Designing a minibinder against a Lactobacillaceae 8-oxo-dGTP diphosphatase

The surface this binder covers on its target, an 8-oxo-dGTP diphosphatase from Lactobacillaceae, spans one face of a helix, a short stretch of strand and several loops. It mixes greasy side chains, including a tryptophan, with charged ones. Every structure and outcome here is computed, so each verdict comes from a prediction and not a laboratory experiment.

Target sequence: MADEQNDIVIRQATRDFKLRVTGVLLDAAGNIAVNTAPQQDCVFLPGGKVKFGETSQAAIVREFIEELGIIVRAERLLAVTENLFSIAEKQVTEIGMTWLVTRVNQTQWGARDGWEQAVIWRSPTALDDLKPVVLQPVLRDLPLQPVHLMYHQK

Starting binder sequence: GKYSEKEFEELEYKFLKFILKEARERGIIVDADKFVKVANVVKEAGENMSIEELKEKLLKLVFDN

Structure prediction before any mutation:
Amino acid sequence: MADEQNDIVIRQATRDFKLRVTGVLLDAAGNIAVNTAPQQDCVFLPGGKVKFGETSQAAIVREFIEELGIIVRAERLLAVTENLFSIAEKQVTEIGMTWLVTRVNQTQWGARDGWEQAVIWRSPTALDDLKPVVLQPVLRDLPLQPVHLMYHQK
Amino acid sequence: GKYSEKEFEELEYKFLKFILKEARERGIIVDADKFVKVANVVKEAGENMSIEELKEKLLKLVFDN
């Protein structure tokens, strides 16, 4: 999207690094907003890459405006993940920062029409297809203090 | 008014994205409460101001003390 060249990423021939932020947004029933991907059999939390010059807290606010057309407050950090995996011939190191967020205003702005970004609402107990898998227990029982999680795909 | 409800929501969103871009260019972090104020000002004043007047008002609101 706009300003992608300021993303905190490193791309090399056989290695990638990404710094991502994701948000846990609950509805009134306690279901969690997740994104689907048409070419993947998984779901993931809404979010995106952190940009140079912003904190992860600022990044999640920006991402929710850009992708969901809502304003959220980043309430607390739930998890920091180190996610090591391979895609094709590239090794990826991904650092993820997952925030609990709440909607600040009930208004949804902008053309959410073009943003039918396959967002669905899932019970915390129905997230067996959520990636990265290490977040699944966190989402079933939100911690009071941030947890550090590590996943290394074999 | 000058805008339909849908056009007005688009204007609010356009100004939220404008402020995101300006914050990035200035190297300034803008919190959620400021974004709410931006949306509210556009909602309350948008029909009574030109686009340029609204930009100036919002820049002062967010970036000036």

The binder has 65 residues and three helices. From its first helix, Glu12, Tyr13 and Leu16 gather around the target's Trp109, while Leu20 rests on the target's Arg62 and Ile65. From its second, Phe35 covers the target's Val61, Ile65 and Ile71, and Asp33 forms a salt bridge with the target's Arg73. All mutations are in the binder. Each variant is built on and compared with the reference, the best design so far.

Q: Up, down or flat: predicted binding after leucine 20 to phenylalanine?

A: Down. The ring keeps leucine's contacts with the target's Arg62 and Ile65 and also reaches Val61. However, the binder's Leu16 leaves the target's Ile71, and its Phe35 leaves Ile65. The added bulk probably pries neighbouring side chains off the surface.

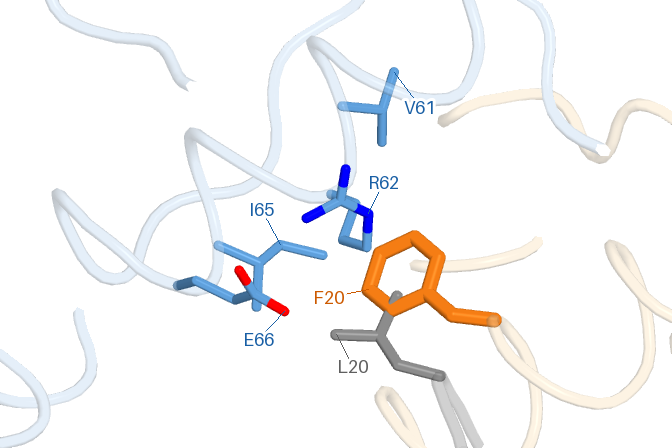
Leucine 20 to phenylalanine beside the target's Val61, Arg62 and Ile65, with the old side chain gray, the new one orange and target residues blue. Only one of the repeated predictions is pictured each time, with dashes for its possible hydrogen bonds; only those that persist from model to model count as bonds in the text.

Q: Where does a variant with arginine 24 to tyrosine, valine 36 to serine and asparagine 40 to aspartate stand in predicted binding?

A: Level with the reference. Arg24's salt bridge to the target's Asp3 gives way to a tyrosine that lies against the target's Asn6 and Lys51 and hydrogen bonds to the Phe52 backbone. Ser36 only grazes the target's Ile71 and Val104, where valine sat firmly, and position 40 makes no lasting contact. A gain and a loss may be cancelling.

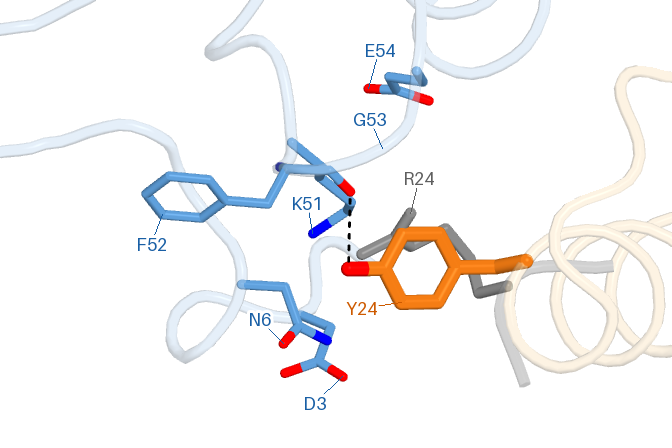
Arginine 24 to tyrosine near the target's Asp3, Asn6, Lys51 and Phe52.

Q: Would valine 36 to phenylalanine disrupt predicted binding?

A: Yes, severely. Valine, in the second helix, fits against the target's Ile71 and Val104. With phenylalanine the prediction finds no reliable placement, so there are no new contacts to read, but the ring is plausibly too large for the space.

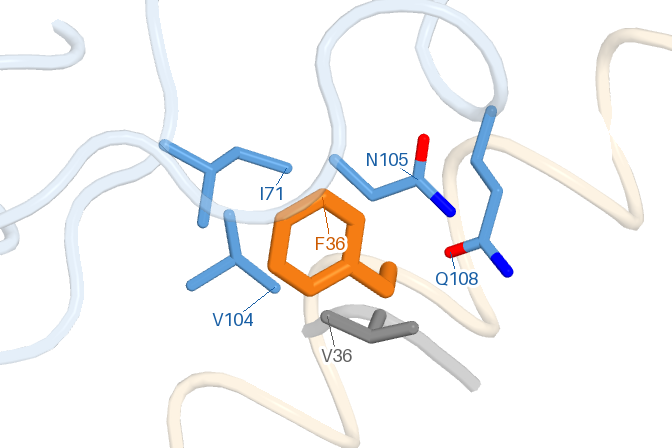
Valine 36 to phenylalanine near the target's Ile71 and Val104.

Q: Does predicted binding go up, down or stay flat after arginine 24 to glutamine, alanine 45 to leucine and leucine 59 to valine?

A: Up, and this variant becomes the reference. Gln24 gives up the salt bridge and merely brushes the target's Asp3, Asn6 and Lys51. Positions 45 and 59, in the second and third helices, have no steady contact before or after. The contacts do not explain the gain, and no single mutation can claim it.

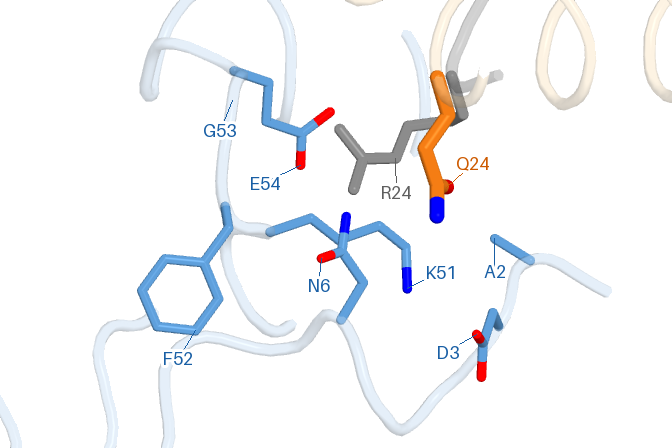
Arginine 24 to glutamine near the target's Asp3, Asn6 and Lys51.

Q: How does a variant with glutamine 24 to serine, isoleucine 29 to leucine and phenylalanine 35 to tryptophan compare in modelled binding?

A: Far behind the reference. Ser24 scarcely reaches the target, and loop residue 29 moves from the target's Ala58 to Gly53 and Glu54. Trp35 covers the same hydrophobic patch as phenylalanine, but the binder shifts, and its Glu12 loses both hydrogen bond and packing with the target's Trp109. The larger ring may force that shift, though the three mutations cannot be separated.

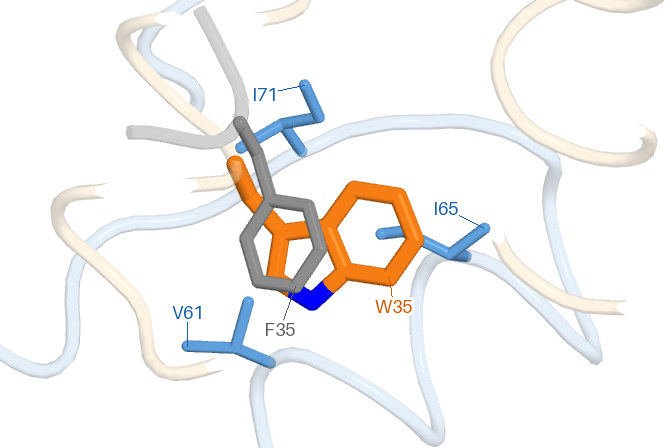
Phenylalanine 35 to tryptophan at the target's Val61, Ile65 and Ile71.

Q: Is leucine 16 to threonine expected to disrupt binding?

A: Yes, it is predicted to weaken it. Threonine still touches the target's Trp109 and adds Ile65. Being shorter and partly polar, it probably fills this greasy space less well, even while touching more residues.

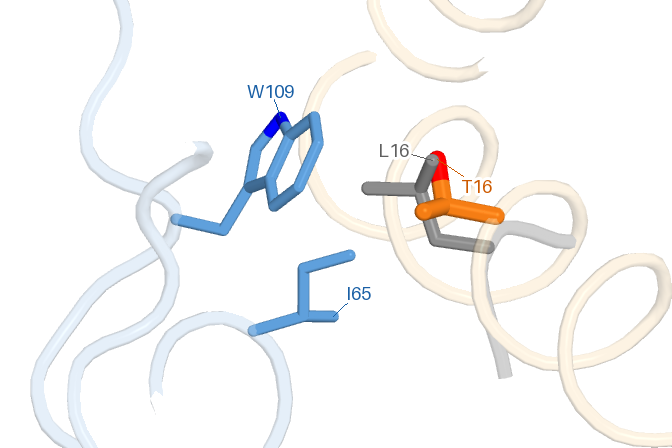
Leucine 16 to threonine beside the target's Ile65 and Trp109.

Q: Up, down or flat: computed binding after leucine 16 to tyrosine?

A: Sharply down. Tyrosine leaves the target's Trp109 for Ile65 and Ile71. The binder also loses the hydrogen bonds from its Glu12 to the target's Trp109 and from its Tyr13 to the target's Ile65 backbone. Taken with threonine, this suggests a space suited to a medium, wholly nonpolar side chain.

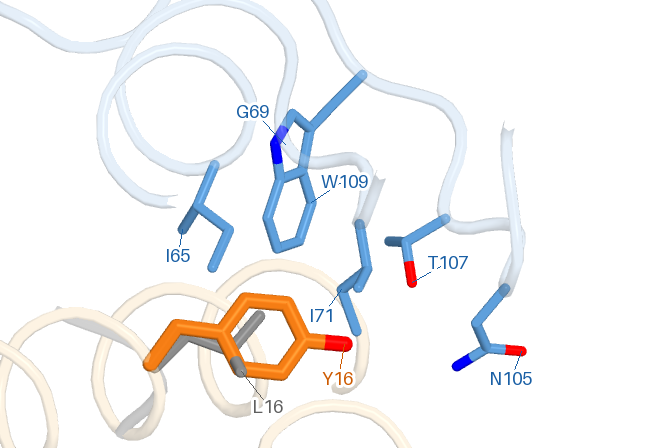
Leucine 16 to tyrosine among the target's Ile65, Ile71 and Trp109.

Q: Where does the leucine 20 to isoleucine variant stand in predicted binding?

A: Ahead of the reference, which it now replaces. Isoleucine rests on the same target residues, Arg62 and Ile65, and the binder's Gln24 settles against the target's Lys51. Isoleucine has leucine's size but branches nearer the backbone, so it may fit the target helix better without the crowding suspected for phenylalanine.

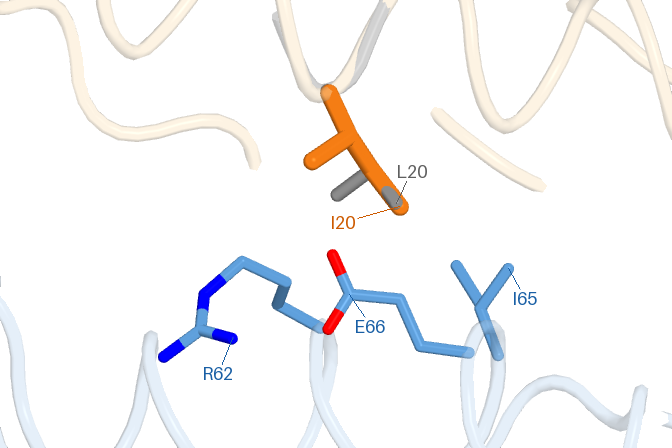
Leucine 20 to isoleucine against the target's Arg62, Ile65 and Glu66.

Q: Would alanine 32 to valine disrupt modelled binding?

A: Yes, it does. Both side chains lie against the target's Arg73, but with valine the binder's Ile29 comes off the target's Ala58. The extra methyl groups may hold this end of the second helix away from the surface.

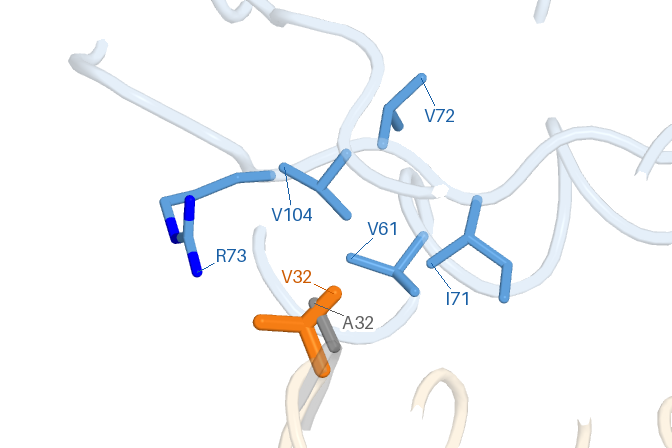
Alanine 32 to valine near the target's Val61, Ile71 and Arg73.

Q: Up, down or flat: predicted binding after valine 41 to threonine?

A: Flat, so the reference stays. Neither residue at this second-helix position makes steady contact with the target, and the two have nearly the same shape.

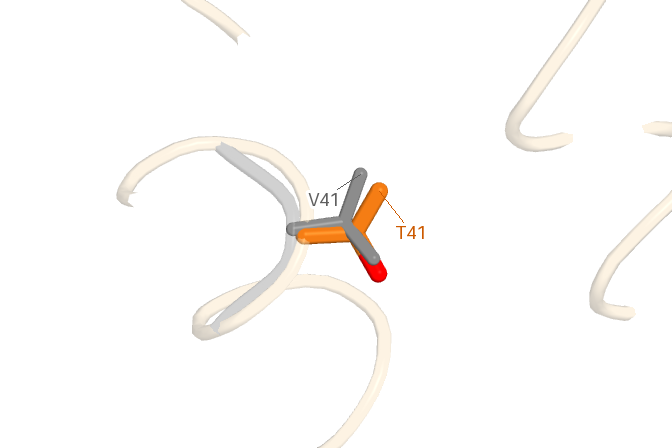
Valine 41 to threonine, with no target residue close enough to draw.

Q: Where does computed binding stand with glutamate 5 to glutamine, alanine 32 to valine and phenylalanine 35 to tyrosine?

A: Behind the reference. Gln5 skims the target's Gln108 and Trp109, Val32 moves from the target's Arg73 to Val61, and Tyr35 keeps phenylalanine's partners. The binder's Tyr13 loses its hold on the target's Ile65. Val32 is a likely contributor, since it lowers predicted binding on its own.

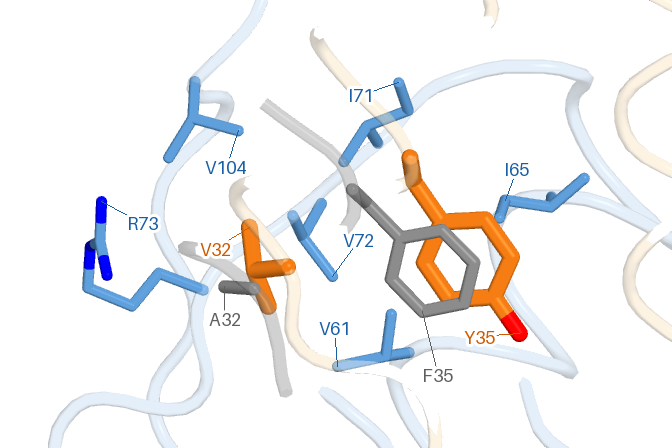
Alanine 32 to valine and phenylalanine 35 to tyrosine near the target's Val61, Ile65, Ile71 and Arg73.

Q: Is alanine 32 to asparagine predicted to disrupt binding?

A: Yes, badly. Asparagine still meets the target's Arg73, but the binder's Tyr13 slides from the target's Ile65 and Trp109 toward Gly69 and Arg112, losing its hydrogen bond to the Ile65 backbone. A larger, polar group in a tight spot seems to unsettle even distant parts of the interface.

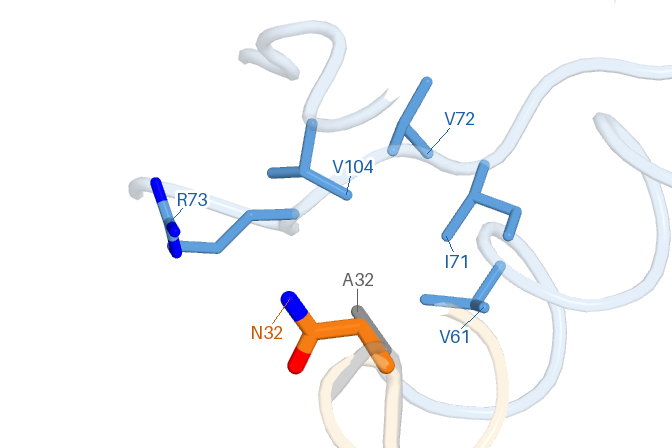
Alanine 32 to asparagine near the target's Val61, Ile71 and Arg73.

Q: Does modelled binding rise, fall or stay flat after aspartate 64 to phenylalanine?

A: It stays flat. This position at the end of the third helix has no lasting contact with the target, so even a drastic change in chemistry has little to act on.

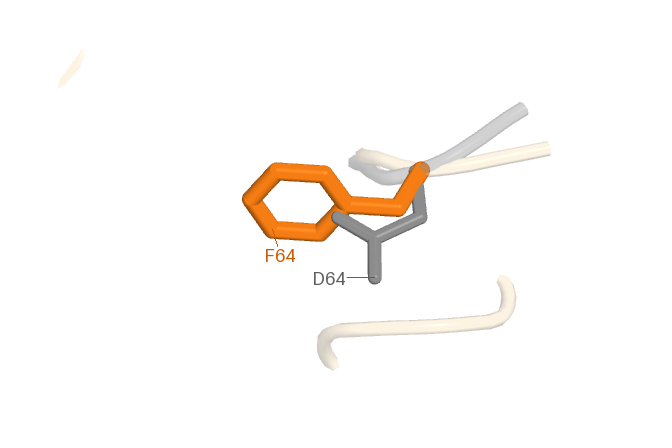
Aspartate 64 to phenylalanine, with no target residue near enough to show.

Q: How does the alanine 32 to leucine variant compare in predicted binding?

A: It falls behind the reference. Leucine stays on the target's Arg73, but the binder shifts. Its Glu12 gains a hydrogen bond to the target's Asn105, while its Tyr13 lets go of the target's Ile65 and Trp109. Since greasy and polar replacements both lose ground, size looks like the shared problem.

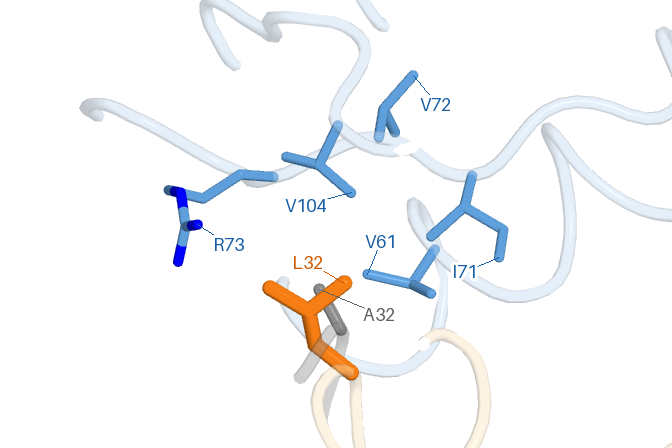
Alanine 32 to leucine near the target's Val61, Ile71 and Arg73.

Q: Would glutamate 10 to tyrosine, glutamine 24 to asparagine and alanine 32 to proline together disrupt computed binding?

A: Yes, strongly. Position 10 stays off the target, Asn24 trades the target's Lys51 for a hydrogen bond to Asp3, and Pro32 leaves the target's Arg73 for Ala58 and Val61. The binder repositions, and its Tyr13 loses its hydrogen bonds to the target's Ile65 and Glu66 backbone. Proline may distort the second helix, but it is not tested alone.

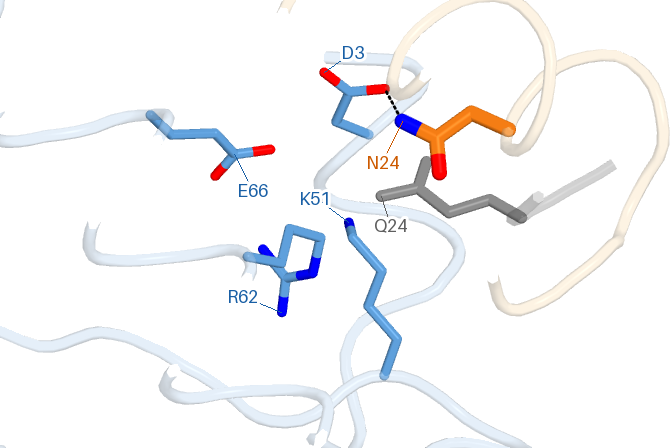
Glutamine 24 to asparagine near the target's Asp3 and Lys51.

Q: Up, down or flat: predicted binding after glycine 1 to serine, glutamate 9 to aspartate and lysine 43 to glutamine?

A: Flat. Position 1 makes no steady contact, the shorter Asp9 leaves the target's Thr107 and just brushes Gln108, and position 43 grazes Thr107 either way. The binder's Tyr13 loses its hydrogen bond to the target's Ile65 backbone but gains packing on Gly69 and Arg112, so losing that bond is not always costly.

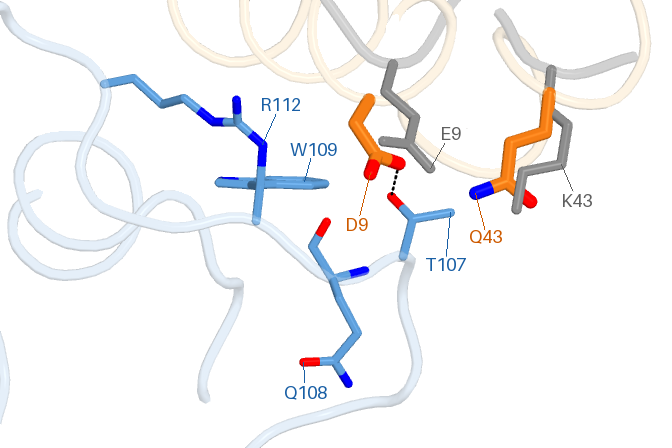
Glutamate 9 to aspartate and lysine 43 to glutamine near the target's Thr107, Gln108 and Trp109.

Q: Where does a variant with glycine 1 to serine, phenylalanine 35 to tyrosine and lysine 43 to glutamine stand in modelled binding?

A: Level with the reference. Ser1 and Gln43 remain peripheral, and Tyr35 covers the target's Val61, Ile65 and Ile71 as phenylalanine does. The added hydroxyl appears tolerated, which further implicates Val32 in the earlier variant carrying both. The binder's Ile29 leaves the target's Ala58 without evident cost.

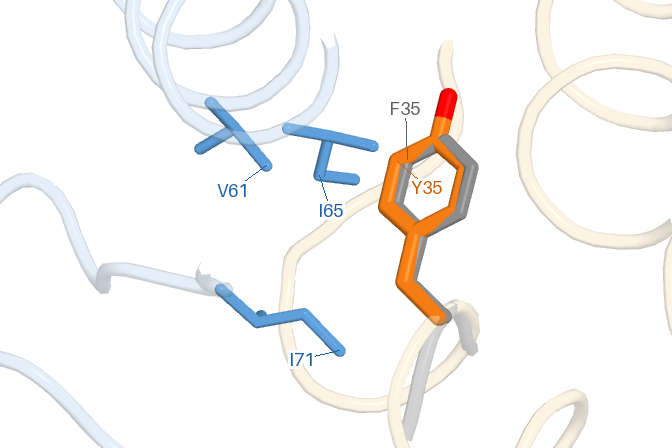
Phenylalanine 35 to tyrosine at the target's Val61, Ile65 and Ile71.

Q: Are isoleucine 28 to lysine, isoleucine 29 to valine and alanine 32 to valine expected to disrupt binding?

A: Yes, predicted binding drops. Position 28 stays clear of the target, Val29 moves from the target's Ala58 to Glu54, and Val32 from Arg73 to Val61. The binder's Tyr13 again comes off the target's Ile65. The loop mutations do not rescue Val32, and their own effects are unknown.

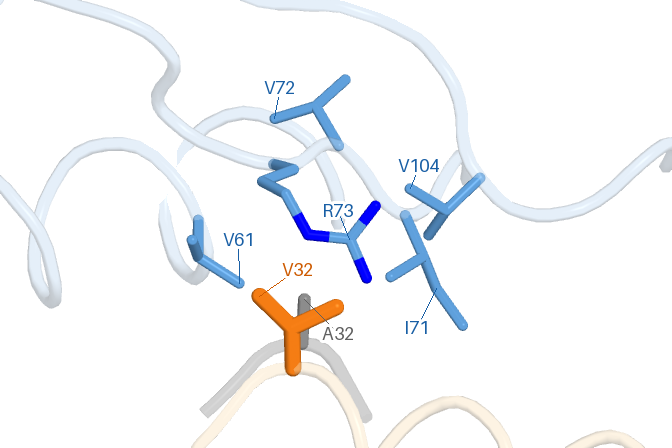
Alanine 32 to valine near the target's Val61, Val72 and Arg73.

The best design overall carries arginine 24 to glutamine, alanine 45 to leucine, leucine 59 to valine and leucine 20 to isoleucine. It is predicted to bind better than the starting design, with a confidently modelled interface.

Final binder sequence: GKYSEKEFEELEYKFLKFIIKEAQERGIIVDADKFVKVANVVKELGENMSIEELKEKLVKLVFDN

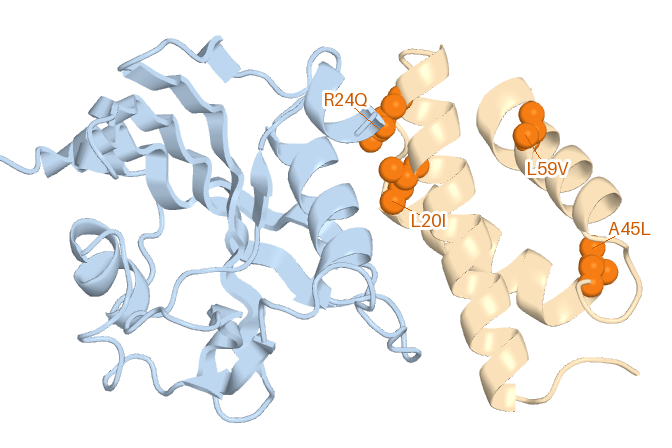
The whole final complex, with the target pale blue, the binder pale orange and side chains that differ from the start as orange spheres.

For this target, the predictions favor closely fitted hydrophobic side chains over Val61, Ile65, Ile71 and Trp109. On the binder, that means leucine at 16, isoleucine at 20, phenylalanine or tyrosine at 35, and a modest side chain such as valine at 36. Position 32, against the target's Arg73, does best as alanine.

The binder's polar anchors are never mutated, but they persist in the best design: Glu12 to the target's Trp109, Tyr13 to the target's Ile65 and Glu66 backbone, and Asp33 to the target's Arg73. A salt bridge from position 24 appears dispensable, and the mutations tried at 41 and 64 make little predicted difference.

The predictions disfavor aromatic rings at 16, 20 and 36, threonine at 16, and every larger residue tried at 32, with tryptophan at 35 also suspect. On this surface they reward fit over bulk.